The starting design is a 120-residue nanobody: QVQLQESGGGLVQAGGSLRLSCAASGSGFAINIAGWYRQAPGKQRELVAHSINKDNTEYADSVKGRFTISRDNAKNTVYLQMNSLKPEDTAVYYCNANLVFLDGRPKNYWGQGTQVTVSS

Its target is an autotransporter domain-containing protein from Neisseria meningitidis, possibly a single domain of it: MGYEKYKDTEVGEKTTINVEREAFYTKAHADLTSDLGSGWYLNPWAEVKVDLNAKLKQNATVSGASSNINAKTRGWGVGVGANIGKQITDTVGIEAGPFYKHRHFKASGDFVLDGENTRVDPTKINEYGVRVGVKF

The nanobody sits mostly against the target's strands. CDR1 and CDR2 cover a patch around target Val62 and Ser67, CDR2 and the framework meet target Asp114, and CDR3 reaches from target Ile17 to Phe105. Numbering is sequential along each chain, and residues belong to the binder unless assigned to the target. All structures and effects on binding are a model's predictions, presumably reasonable but not measured.

The first variant is F101P/D103E, in CDR3, where Phe101 grazes target Leu56 and Asp103 rests on target Phe105 and Ile125. The modelled interaction gets weaker. Glu103 adds a salt bridge to target Arg103, but Gly28 loses its backbone hydrogen bond to target Thr123. Proline may strain the loop, though the mutations cannot be judged separately.

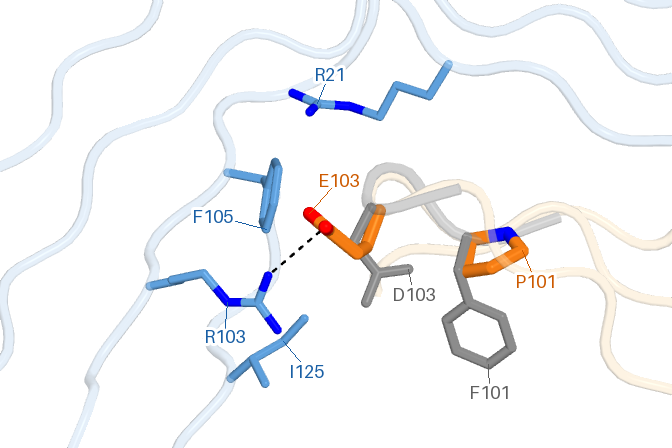
F101P/D103E near target Arg21, Arg103, Phe105 and Ile125, with old side chains gray, new ones orange and target residues blue. The close-ups each come from a single predicted structure, whose polar contacts are dashed; a bond that most other predictions lack is treated as absent in the text.

Next comes N32Q/N108S. In CDR1, Asn32 hydrogen-bonds to target Ser67 and touches target Ile69; in CDR3, Asn108 brushes target Glu10 and Ile17. The variant outperforms the start in silico and becomes the current lead. Gln32 bonds to the side chains and backbones of target Gln58 and Ser67, while Asn98 gives up its bond to that glutamine. The extra reach of Gln32 plausibly helps, as may Ser108's backbone bond to target Glu10.

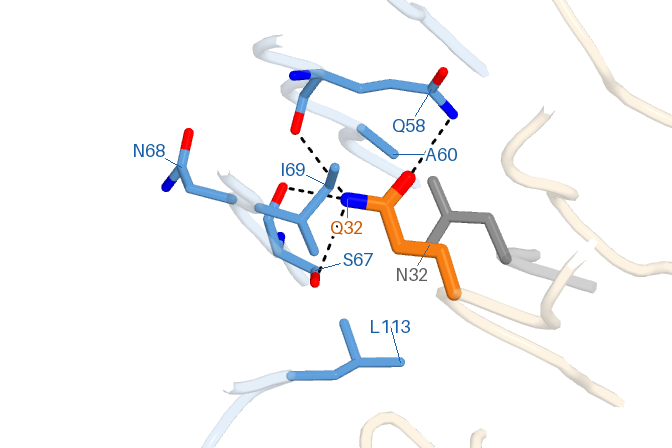
N32Q beside target Gln58, Ser67 and Ile69.

D103Y changes only the aspartate lying on target Phe105 and Ile125. It is a predicted gain and is carried forward. Tyr103 keeps both partners, and Phe101 gains a backbone hydrogen bond to target Arg21. An aromatic ring probably suits this hydrophobic patch better than a carboxylate, which prefers water.

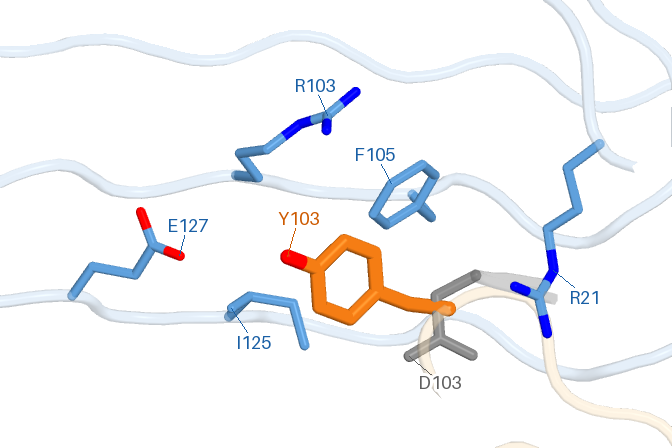
D103Y beside target Phe105 and Ile125.

Y103E/R105P replaces that tyrosine along with CDR3's Arg105, which forms a salt bridge with target Asp8 and bonds to the backbone of target Thr9. The calculation disfavors the pair. Glu103 bridges to target Arg103, but Pro105 only skims target Tyr6 and Asp8. The new charge pair apparently cannot repay the loss of the ring and the arginine.

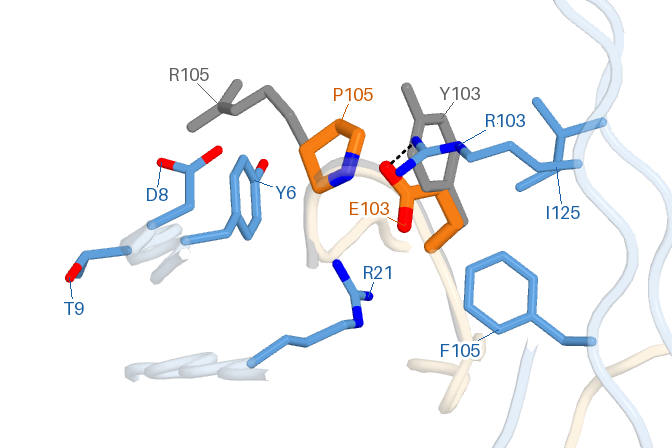
Y103E/R105P among target Asp8, Thr9, Arg103 and Phe105.

A30N/R105K/K107H alters the same arginine and two lightly engaged residues, Ala30 near target Val120 and Lys107 near target Glu10. It underperforms the current lead in silico. Asn30 finds hydrogen bonds to target Thr118 and Arg119, yet Lys105 makes no bridge to target Asp8. Positive charge alone may not replace arginine's reach and forked tip.

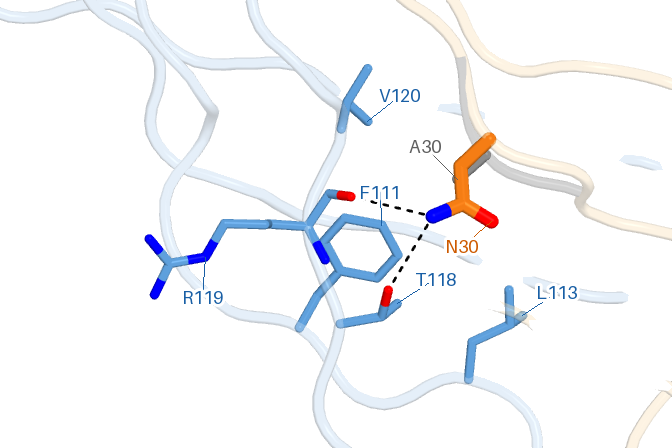
A30N near target Thr118, Arg119 and Val120.

L99F/R105Y/P106M stays within CDR3. Leu99's backbone bonds to target Gln58, Arg105 pairs with target Asp8, and Pro106 lies across target Asp8, Glu10, Ile17 and Val19. The result is a predicted loss. Phe99 and Met106 preserve their positions' contacts, but Tyr105 finds no lasting partner and Phe101 loses its bond to target Arg21. The missing salt bridge or a looser loop could be responsible.

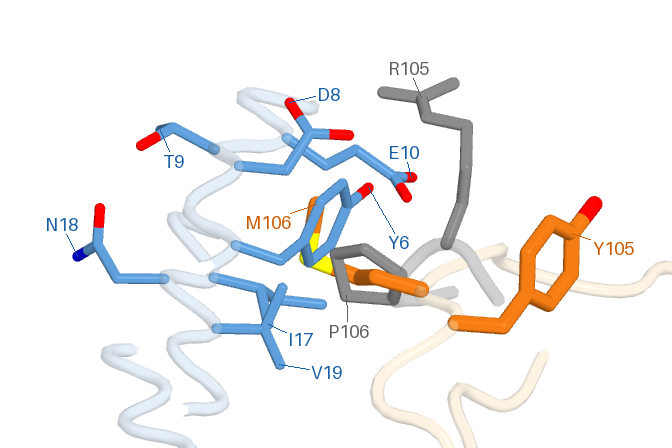
R105Y/P106M near target Asp8, Glu10, Ile17 and Val19.

In I33G/N98L/V100I, CDR1's Ile33 starts against target Ala60, Val62 and Ser67, Asn98 against target Ile17, and Val100 against target Gln58 and Val120. The modelled interaction gets stronger, making this the current lead. Gly33 has no steady contact, but Leu98 spans target Thr15, Ile17, Ala60 and Val62, and Ile100 meets target Ile69, Phe111 and Val120. Framework Tyr37 and Leu47 engage target Glu13 and Lys14, respectively. Leucine seems to fill space that Ile33 vacates, so the mutations may work together to improve hydrophobic packing.

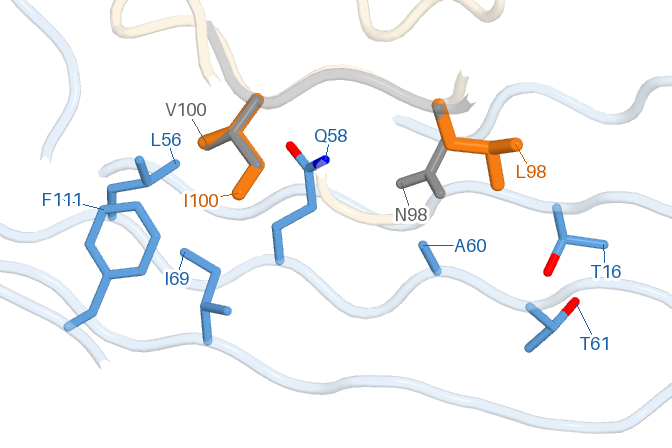
N98L/V100I among target Gln58, Ala60, Ile69 and Phe111.

I52R changes a CDR2 isoleucine nestled among target Ala60, Thr61, Ala65, Ser66 and Ser67. The predicted loss is large. The model cannot place this variant reliably, so there are no new contacts to interpret. A long, charged side chain probably fits poorly among these small, uncharged residues.

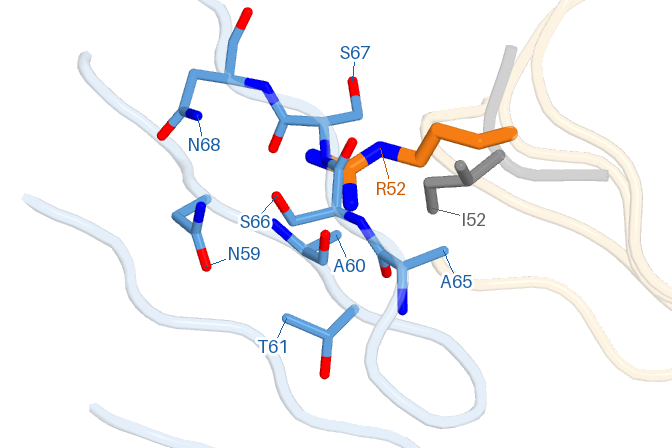
I52R, laid onto the earlier design's pose, near target Ala60, Thr61, Ala65 and Ser67.

F29Y/N96D/L102Y combines two marginal positions, Phe29 by target Val120 and Asn96 by target Thr15, with Leu102, which contacts target Arg21, Phe105 and Val120. The calculation strongly disfavors it. Tyr102 adds hydrogen bonds to the backbone of target Lys106, Ser108 and Val120, while Asp96 has no stable partner and Tyr37 releases target Glu13. The contacts do not readily explain so large a drop.

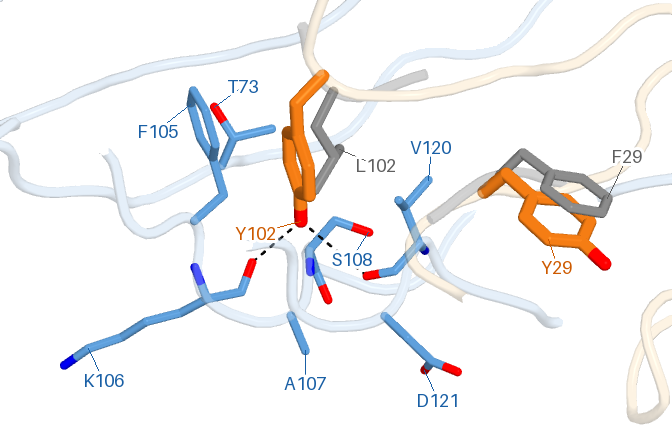
F29Y/L102Y near target Phe105, Lys106, Ser108 and Val120.

R105S isolates the arginine paired with target Asp8. The modelled interaction gets much weaker. Ser105 hydrogen-bonds to target Tyr6 and Asp8, but these neutral bonds appear a poor substitute for the salt bridge. That reading fits the earlier replacements here, all of which lose the bridge.

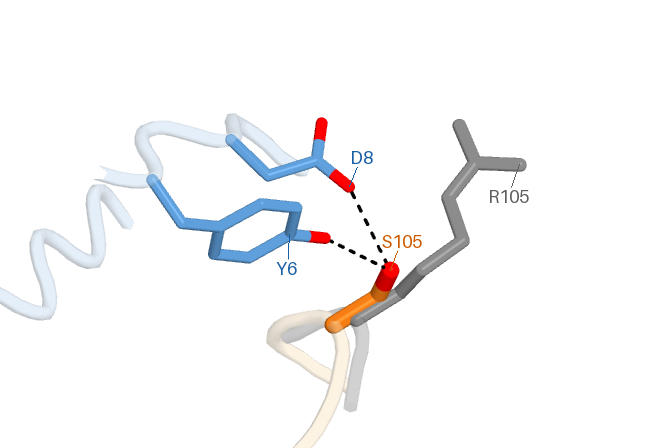
R105S beside target Tyr6 and Asp8.

A30P/Y103E replaces Ala30, at the fringe of target Phe111, Arg119 and Val120, and the tyrosine on target Phe105 and Ile125. It underperforms by a wide margin in silico. Pro30 settles against target Thr118, Arg119 and Val120, while Glu103 keeps the tyrosine's neighbors without forming a salt bridge. Losing the ring may matter, as may the loss of Tyr37's and Arg45's contacts with target Glu13.

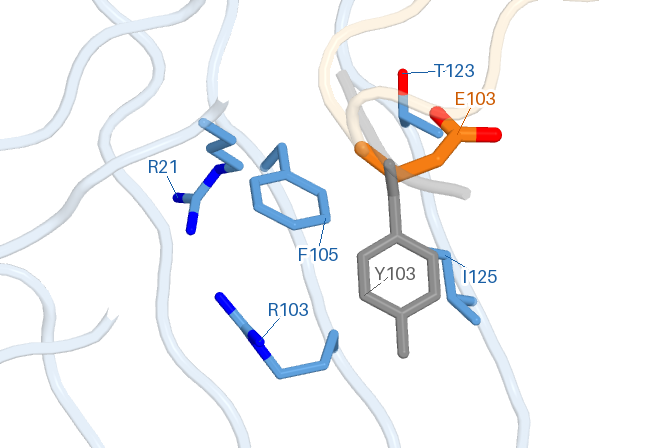
Y103E near target Arg103, Phe105 and Ile125.

I100A shortens the side chain that meets target Ile69, Phe111 and Val120. A large predicted loss follows. Ala100 makes only glancing contact with target Gln58 and Ile69, and Tyr37 and Leu47 lose their hold on target Glu13 and Lys14. A methyl group is probably too small to fill this hydrophobic site.

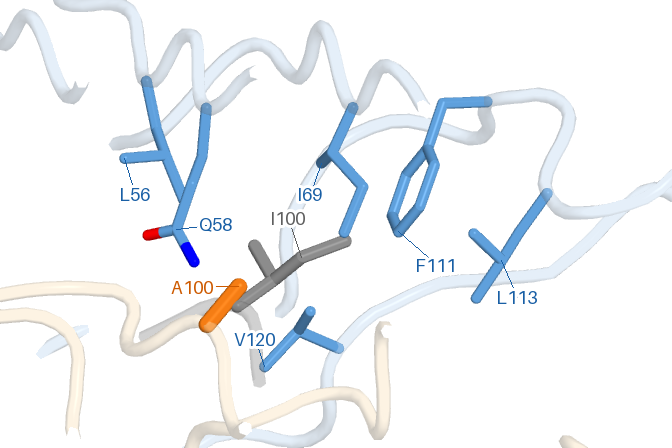
I100A among target Ile69, Phe111 and Val120.

L98W enlarges the residue spanning target Thr15, Ile17, Ala60 and Val62. This variant is disfavored by the calculation. Trp98 touches the same residues, but Tyr37 and Trp110 come away from target Glu13, suggesting that the extra bulk shifts the neighboring framework.

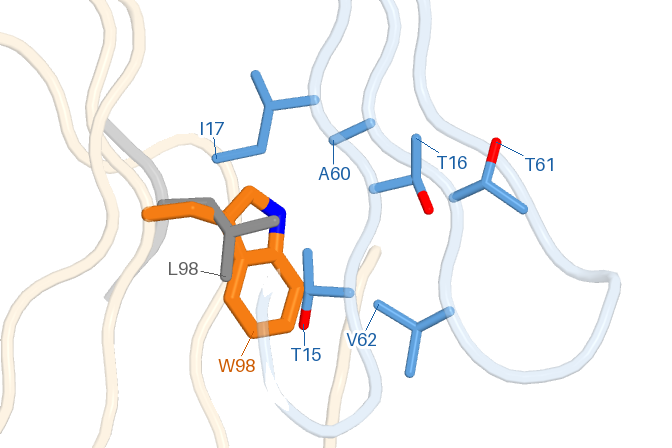
L98W among target Thr15, Ile17, Ala60 and Val62.

Y103L/S108K changes the tyrosine on target Phe105 and Ile125 and a serine lightly touching target Glu10, Thr15 and Ile17. In silico it falls far below the current lead. No reliable binding arrangement emerges, so contacts cannot show whether the lost ring, the added lysine or both are responsible.

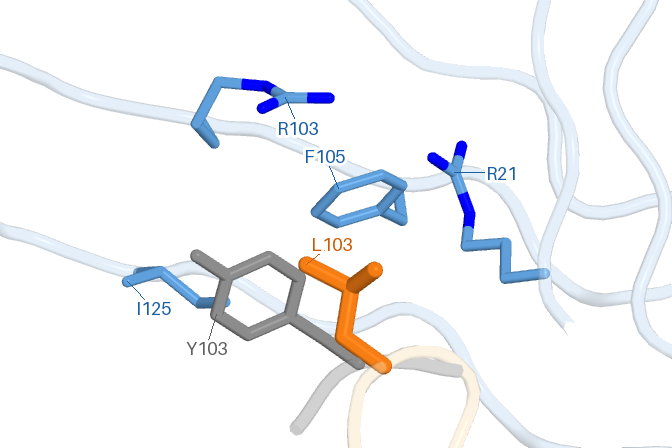
Y103L beside target Phe105 and Ile125.

F29L/K54S/F101V reaches into every CDR. Phe29 grazes target Val120, Lys54 lies against target Asp114 and bonds to it through its backbone, and Phe101's backbone bonds to target Arg21. The modelled interaction weakens sharply. Both backbone bonds survive and Ser54 adds a bond to target Asp114, but Tyr37 and Arg45 lose target Glu13. The local contacts explain little; perhaps the phenylalanines support the loops' shapes.

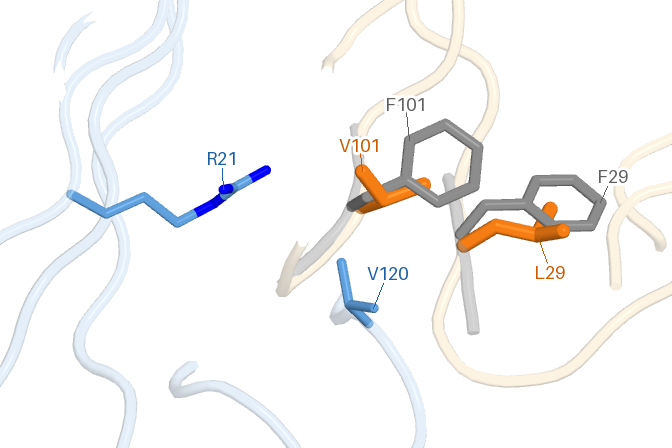
F29L/F101V near target Arg21 and Val120.

Y103D restores the original aspartate where tyrosine covers target Phe105 and Ile125. This is a predicted loss. Asp103 touches the same pair, while Tyr37 slips from target Glu13. With the exchange now tested alone in both directions, the likely lesson is that the chemistry of a contact matters even when its partners stay the same.

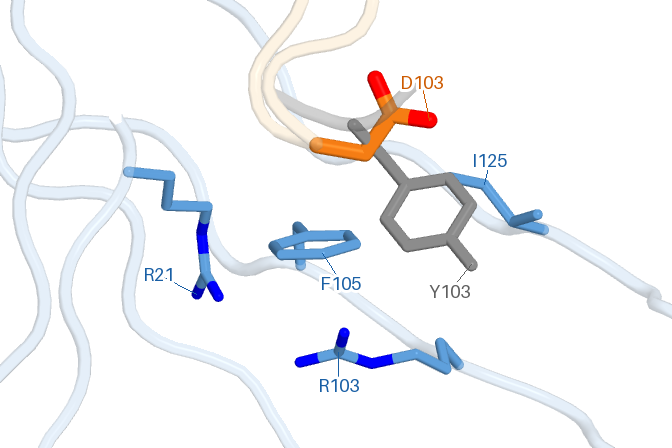
Y103D near target Arg103, Phe105 and Ile125.

K54R/L98D changes the lysine beside target Asp114 and the leucine over target Thr15, Ile17, Ala60 and Val62. It is heavily disfavored by the calculation. Arg54 gains a salt bridge to target Asp114, and Asp98 hydrogen-bonds to target Thr15 but no longer reaches target Ala60 or Val62. Placing a charge on this largely hydrophobic surface probably costs more than the new bonds return.

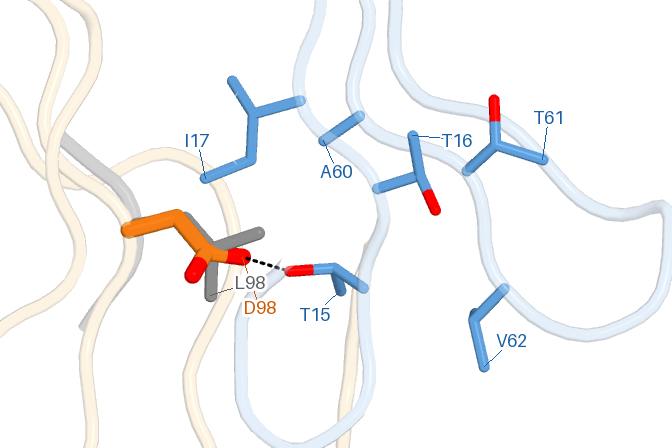
L98D among target Thr15, Ile17, Ala60 and Val62.

The best design overall carries N32Q/I33G/N98L/V100I/D103Y/N108S, has a confidently predicted interface and far outperforms the start in silico: QVQLQESGGGLVQAGGSLRLSCAASGSGFAIQGAGWYRQAPGKQRELVAHSINKDNTEYADSVKGRFTISRDNAKNTVYLQMNSLKPEDTAVYYCNALLIFLYGRPKSYWGQGTQVTVSS

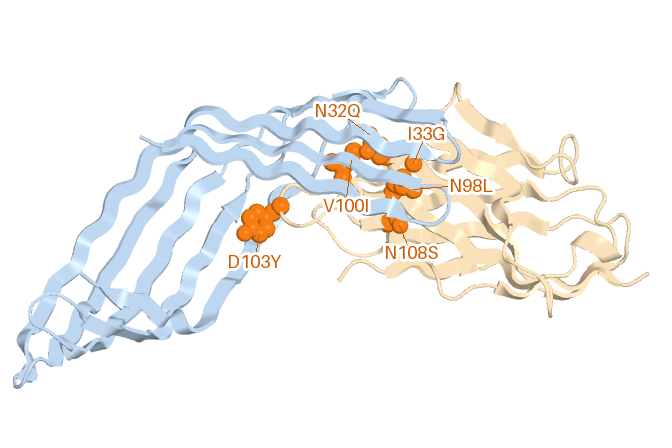
The whole final complex, with the target pale blue, the binder pale orange and side chains that differ from the start as orange spheres.

Against this target, the predictions favor well-fitted hydrophobic side chains in CDR3: leucine at 98 over target Ile17 and Val62, accompanied by glycine at 33; isoleucine at 100 against target Ile69, Phe111 and Val120; and tyrosine at 103 on target Phe105 and Ile125. They also favor keeping Ile52 in CDR2 and Arg105 opposite target Asp8. Polar support in the model comes from Gln32 linking target Gln58 and Ser67, CDR3 backbone bonds to target Arg21, and framework contacts with target Glu13 and Asp114.

The predictions disfavor arginine at 52, tryptophan and probably aspartate at 98, alanine at 100, an acid at 103, and replacing Arg105. Extra hydrogen bonds or salt bridges are not expected to help when they come at the cost of these anchors.